Designing a minibinder against a Halosimplex DUF7344 protein

The target is a DUF7344 domain-containing protein from Halosimplex, and the sequence shown may be just one domain of it. The site is a mostly helical surface that mixes charged side chains with nonpolar ones. All structures and binding effects here come from computation rather than experiment.

Target sequence: MSSQKPTTVPVSQLSEADDDLVYSALAVADRRFVLAMLADREGPVHLSSVADALAARKHDGTGSAESTVRSTTTALYHVHAPKLDDAGLARFDREAEEVELAVDAERVRDIVDLPSID

Starting binder, 91 residues: SSYEERIYKRYHKVSKRQFEKFLEFIEILSSNPDEFVNKIHKKYPLSDADKKKLEKILDKFYEAANDEEFEDFLDALAEFLIKLDKKKRRR

Predicted complex (target, then binder):
Amino acid sequence: MSSQKPTTVPVSQLSEADDDLVYSALAVADRRFVLAMLADREGPVHLSSVADALAARKHDGTGSAESTVRSTTTALYHVHAPKLDDAGLARFDREAEEVELAVDAERVRDIVDLPSID
Amino acid sequence: SSYEERIYKRYHKVSKRQFEKFLEFIEILSSNPDEFVNKIHKKYPLSDADKKKLEKILDKFYEAANDEEFEDFLDALAEFLIKLDKKKRRR
């Protein structure tokens, strides 16, 4: 047992939001995928584009691809985008149905490169 | 958190413990809807009738096209969880 192995990564510098909100937002693989996708783009991305990419990653060949896109879109609009916005990791414009990275892309890549080991 | 506060204001009739469970179920559903009923059943063994009710609630999630229809889904899920907790406590 070594005191030199940290088990958590401080997120206090990633966002001004409360640490619990940031950890909660990052706990779900779908939300981490969305952040990684946004980090590769400049400017706002429409939720339909995010849903298509996320649904394609999740679809395992059972059920319909349309059903997967529909449920992913519902989850993005009502759960994932609002939670990312509350955490200060993304800005969610509900009227435009657009989401944009709200933190430095390099810092997002540090987070998504920290696997479950931590 | 404004997300959790918006939902709590609508569902202030539930206990804090039930509200936390409600949020957990939404996380499961939003991440893996195909496994939702199975994951709930593992935590709370469901009768066949309760499984059918939960399937209908899941259909509301798939079909929600606006804020009002999504809130209808939330109401149905909350009512289901309240009734489920009552059955558990009476045993």
């Amino acid at each position: 047992m070594s005191s030199q192995k940290p088990t958590t990564v401080p997120v206090s510098q990633l966002s001004e939001a409360d640490d619990d909100l940031v950890y909660s937002a990052l706990a779900v693989a779908d939300r981490r995928f969305v952040l990684a996708m946004l980090a590769d783009r400049e400017g706002p991305v429409h939720l339909s584009s995010v849903a298509d990419a996320l649904a394609a990653r999740k679809h395992d060949g059972t059920g319909s691809a349309e059903s997967t896109v529909r449920s992913t879109t519902t989850a993005l609009y009502h759960v994932h985008a609002p939670k990312l916005d509350d955490a200060g990791l993304a800005r969610f414009d509900r009227e435009a149905e657009e989401v944009e990275l709200a933190v430095d892309a390099e810092r997002v890549r540090d987070i998504v490169d920290l696997p479950s080991i931590d | 958190s404004s997300y959790e506060e918006r939902i709590y204001k609508r569902y202030h009739k539930v206990s804090k413990r039930q509200f936390e469970k409600f949020l957990e179920f939404i996380e499961i559903l939003s991440s893996n809807p195909d496994e939702f009923v199975n994951k709930i059943h593992k935590k709370y063994p469901l009768s066949d009738a309760d499984k059918k009710k939960l399937e209908k609630i899941l259909d509301k999630f798939y079909e929600a096209a606006n804020d009002e229809e999504f809130e209808d889904f939330l109401d149905a899920l909350a009512e289901f969880l309240i009734k489920l907790d009552k059955k558990k406590r009476r045993r």

In the starting model, binder Y3 in helix 1 rests against target V79, P82 and K83, and binder S2 and Y3 make backbone hydrogen bonds to target D86. In helix 2, binder E27 forms salt bridges with target R31 and K83, while binder S30 touches target V79. Binder F61, Y62 and F70 lie along target S71, T74, A75 and H78, and binder D67 pairs with target R94.

Mutations are always in the binder. Each candidate is built on and compared with the template, the best design so far.

What does Y11L+A65R, a pair of loop mutations, do to the starting design?

Result: The candidate is predicted to bind more tightly and becomes the template. Position 11 has no lasting target contact as either tyrosine or leucine. R65 comes near target R70, a like charge, where alanine made no steady contact. Binder F61 also stops packing against target S71, and binder E27 against target K83. These contacts do not explain the gain, and neither mutation can be credited alone.

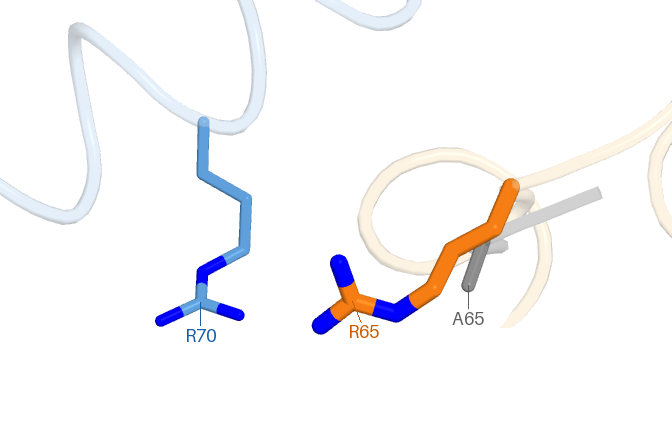
A65R near target R70, with the old side chain in gray, the new one in orange and target residues in blue. Here and below, any dashes link polar atoms that lie close in one sampled model; some don't hold up in repeat predictions, and the text doesn't count them.

How does F70H in helix 5 fare?

Result: Predicted binding is much weaker. Binder F70 lies against target H78, whereas the histidine variant cannot be placed reliably on the target. Histidine keeps a ring but is smaller and more polar, so this spot probably needs the broad nonpolar face of phenylalanine.

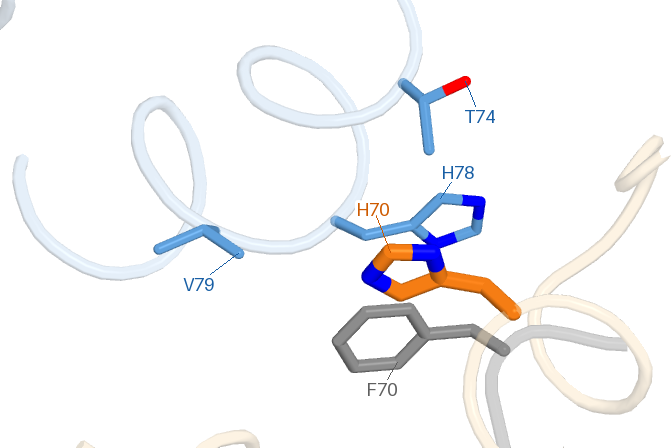
F70H with target T74, H78 and V79.

What happens with S30H in helix 2?

Result: This is a far poorer predicted binder. The small serine sits against target V79, and with histidine no dependable binding arrangement emerges. A likely reason is that the helices approach too closely here to admit a ring.

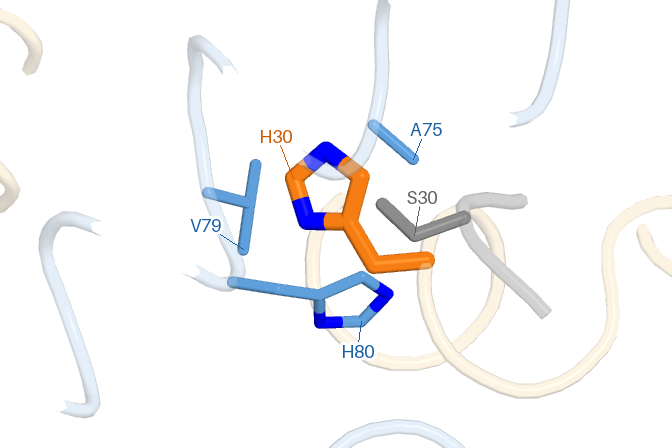
S30H with target A75, V79 and H80.

What is the effect of E27P, also in helix 2?

Result: The mutation is predicted to impair binding severely. In the template, E27 touches target V28 and forms salt bridges with target R31 and K83. The proline variant has no trustworthy pose. Proline removes the negative charge and lacks the backbone NH that a helix uses for hydrogen bonding, and either could contribute.

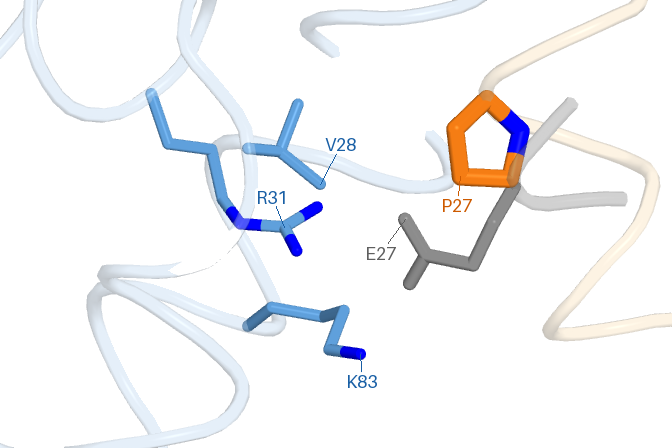
E27P laid onto the earlier design's pose, with target V28, R31 and K83.

How does R6K+Y62F, in helices 1 and 4, compare with the template?

Result: Predicted affinity is lower, so both mutations are dropped. Binder R6 sits near the like charge of target R94, while K6 has no steady contact. F62 still touches target S71 but loses the backbone hydrogen bond that Y62 makes to target T74. Binder E4 gains a salt bridge to target K83. Since the lost bond involves backbone, a shift in position is a likelier cause than the missing hydroxyl itself, but the two mutations cannot be separated.

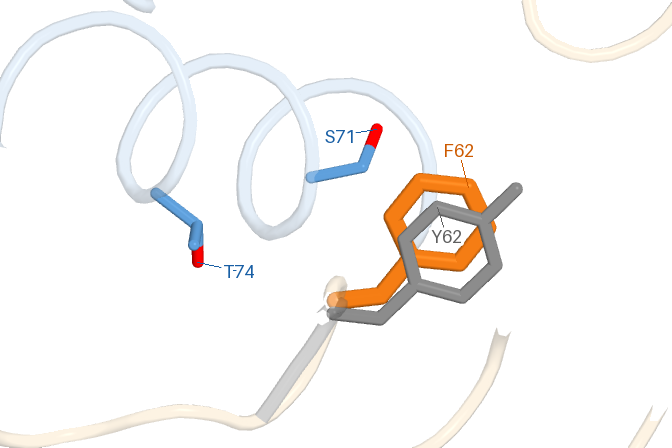
Y62F with target S71 and T74.

What follows from E27D, which shortens an acidic side chain in helix 2?

Result: Predicted binding is stronger, and D27 joins the template. Aspartate keeps the salt bridges to target R31 and K83, though the contact with target V28 is lost. With one fewer methylene, it may hold the charge between its basic partners at a smaller cost in flexibility.

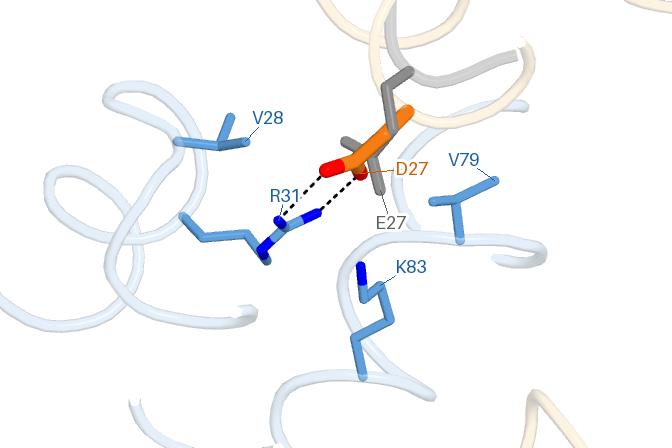
E27D with target V28, R31, V79 and K83.

What does E4Y+K9E do in helix 1?

Result: The pair is predicted to bind much more weakly. Binder E4 only grazes target L21 and D86, whereas Y4 lies against target K83 and hydrogen-bonds to the backbone of target H78. Position 9 makes no steady contact either way. Binder Y3, however, leaves target V79, K83 and D86 for target H78 and R94. The new contacts seem to come at the price of displacing Y3, although K9E may share the blame.

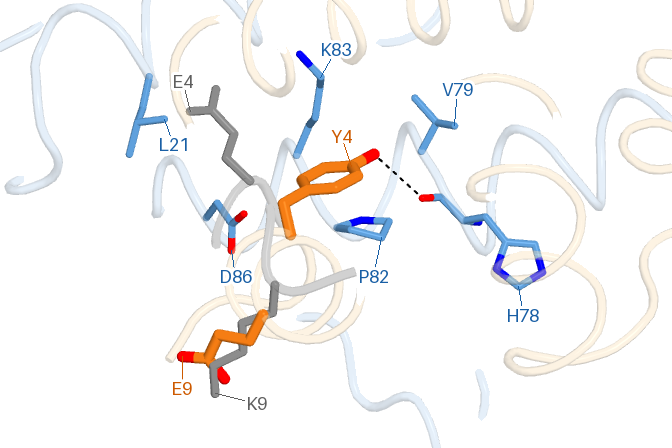
E4Y+K9E with target L21, H78, V79, P82, K83 and D86.

How does the design respond to D27I in helix 2?

Result: Predicted affinity is far lower. Isoleucine touches target V28 and H80 but cannot make the salt bridges to target R31 and K83. Binder Y3 again moves from target V79, K83 and D86 toward target H78 and R94. Taken with the proline and aspartate variants, this suggests that the charge at position 27 helps hold the whole binder in register.

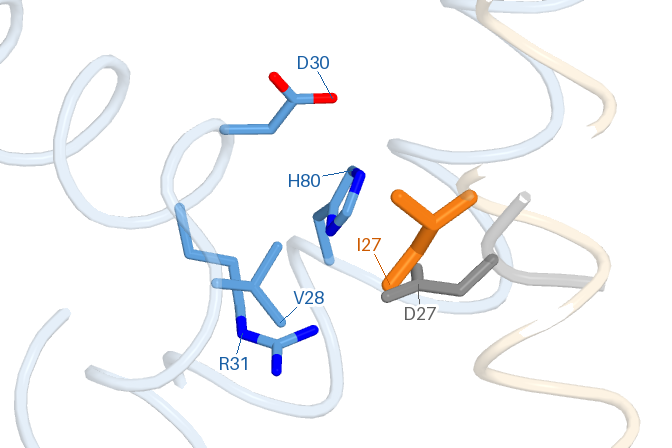
D27I with target V28, D30, R31 and H80, the old binder laid onto the new pose.

What comes of E4Y+E68K, in helices 1 and 5?

Result: The candidate is a much poorer predicted binder. Y4 merely brushes target H78, V79, K83 and D86, and position 68 has no steady contact before or after. Binder Y3 loses its packing against target V79 and K83 and its backbone bond to target D86. The resemblance to E4Y+K9E casts suspicion on the shared tyrosine.

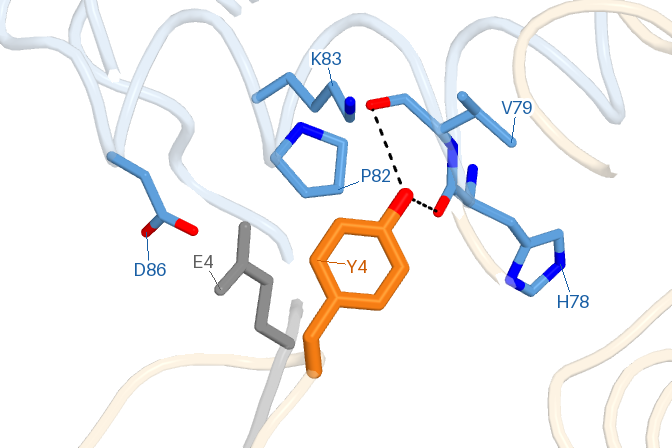
E4Y with target H78, V79, P82, K83 and D86, the old binder laid onto the new pose.

And what of E20R+E68K, in helices 2 and 5?

Result: The pair is predicted to improve binding, and both mutations are carried forward. Neither position contacts the target steadily with either side chain. Elsewhere, binder S2 gains a backbone hydrogen bond to target D86, binder I26 meets target V79, and binder D27 meets target V28. Replacing two acids with bases may alter long-range electrostatics or helix stability, but that is an inference and neither mutation is isolated.

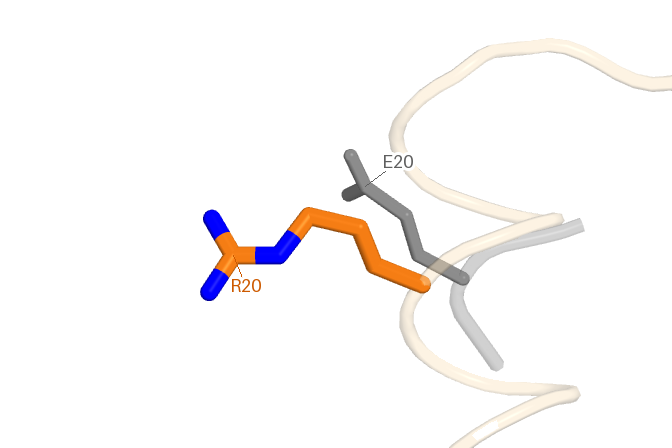
E20R, with no target residue close enough to be drawn.

What does F70E in helix 5 do to this template?

Result: Predicted binding is far weaker. Binder F70 now covers target H78 and V79, and the glutamate variant yields no reliable complex. Burying a carboxylate against this patch is probably costly. As with histidine, a polar residue does not stand in for phenylalanine.

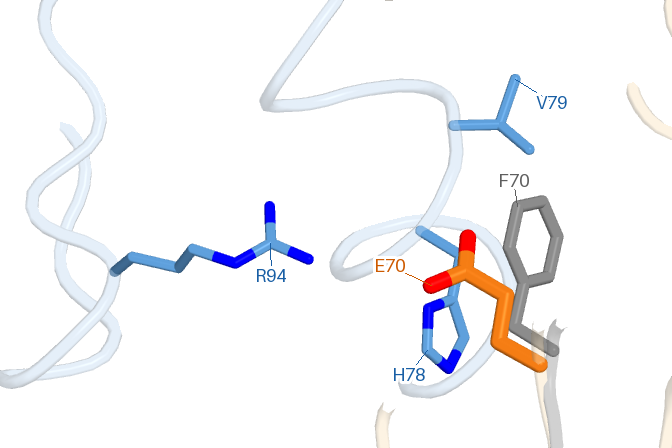
F70E laid onto the earlier design's pose, with target H78, V79 and R94.

How does S2T+E4Y, near the start of helix 1, perform?

Result: It is predicted to impair binding greatly. T2 keeps the backbone bond that serine makes to target D86, and Y4 only skims target V79, K83 and D86. Binder R65 moves away from target R70. Binder Y3 keeps its contacts this time, and the contacts offer no clear explanation for so large a loss.

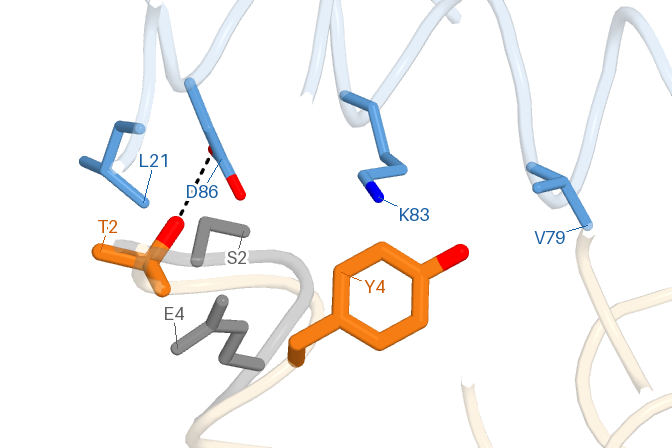
S2T+E4Y with target L21, V79, K83 and D86.

What does E4Y do by itself?

Result: Predicted affinity is much lower. In place of glutamate's faint contacts, Y4 bonds to the backbone of target H78 and rests on target K83, which binder D27 now also packs against. Binder S2 loses its bond to target D86, and binder Y3 lets go of target V79 and K83. The tyrosine alone is thus enough to cause a large loss. Its bulk may suit this edge poorly, or the glutamate may be useful, since a negative charge tends to stabilize the start of a helix.

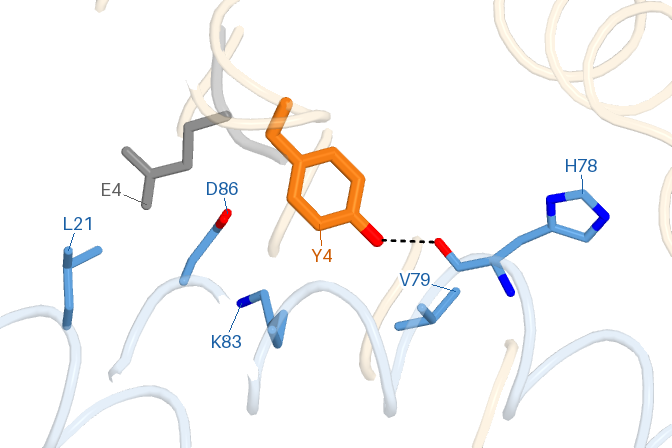
E4Y with target L21, H78, V79, K83 and D86.

What is the outcome of E35K in helix 3?

Result: The candidate is predicted to bind more tightly and becomes the template. E35 has no steady contact, but K35 hydrogen-bonds to the backbone of target I117 and lies against target D118, the C-terminal residue shown. Binder I28 gains packing against target I117, binder S31 touches and hydrogen-bonds to target D118, and binder R65 is no longer near target R70. Lysine plausibly attracts an acidic tail that glutamate would repel, extending the interface.

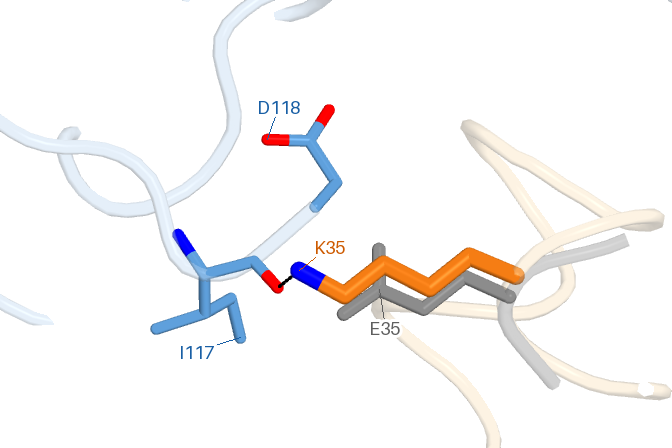
E35K with target I117 and D118.

How does E4Y behave on the template carrying K35?

Result: It is a far poorer predicted binder. Y4 now settles against target L21 and K83, where glutamate only grazes target L21 and D86. Binder I28 loses target I117, and binder S31 loses its packing on target D30 and its bond to target D118. A change in helix 1 appears able to disturb the opposite edge of the interface.

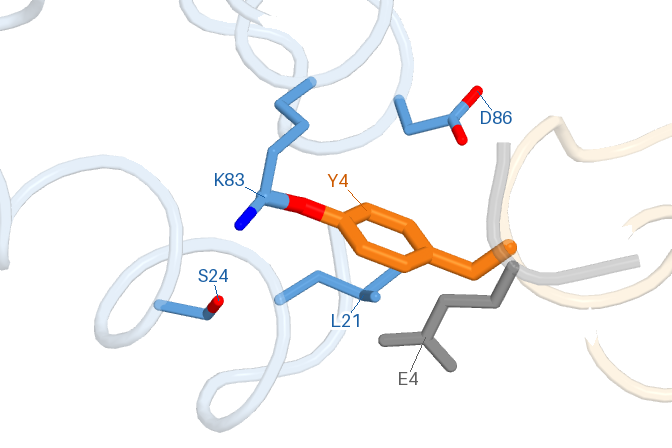
E4Y with target L21, S24, K83 and D86.

What happens with E4Y+K53E, in helices 1 and 4?

Result: Predicted binding is weaker, and the template stays. Y4 touches target L21 and hydrogen-bonds to target S24, while position 53 has no steady contact as either residue. Binder S31 loses its bond to target D118, and binder R65 returns near target R70. The loss is smaller than with E4Y alone, so K53E may soften it, though the contacts do not show how.

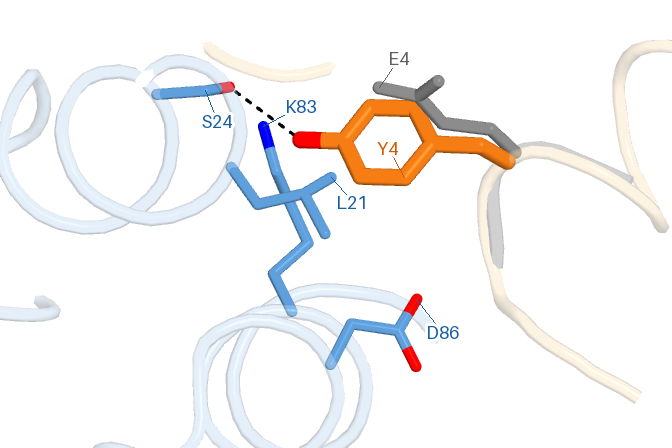
E4Y with target L21, S24, K83 and D86.

The best design overall carries Y11L+E20R+E27D+E35K+A65R+E68K. It is predicted to bind much more tightly than the start, and its interface is modelled with confidence.

Final sequence: SSYEERIYKRLHKVSKRQFRKFLEFIDILSSNPDKFVNKIHKKYPLSDADKKKLEKILDKFYEARNDKEFEDFLDALAEFLIKLDKKKRRR

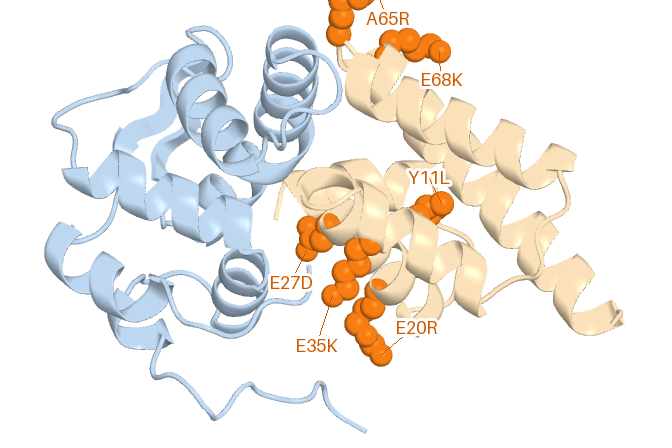
The final complex, with the target in pale blue, the binder in pale orange and side chains that differ from the start as orange spheres.

For this target, the predictions favor an acid at binder position 27, preferably aspartate, facing target R31 and K83. They favor phenylalanine at binder 70 over target H78 and V79, a small serine at binder 30 against target V79, and lysine at binder 35 reaching target I117 and D118, supported by binder I28 and S31. Binder Y3 on target V79, P82 and K83, binder F61 and Y62 along the same target helix, and the salt bridge from binder D67 to target R94 complete the modelled interface, though none is tested alone.

The predictions disfavor histidine or glutamate at binder 70, histidine at 30, and proline or isoleucine at 27. They also favor keeping glutamate at binder 4, since every candidate with tyrosine there has lower predicted affinity, even when the ring makes new contacts of its own.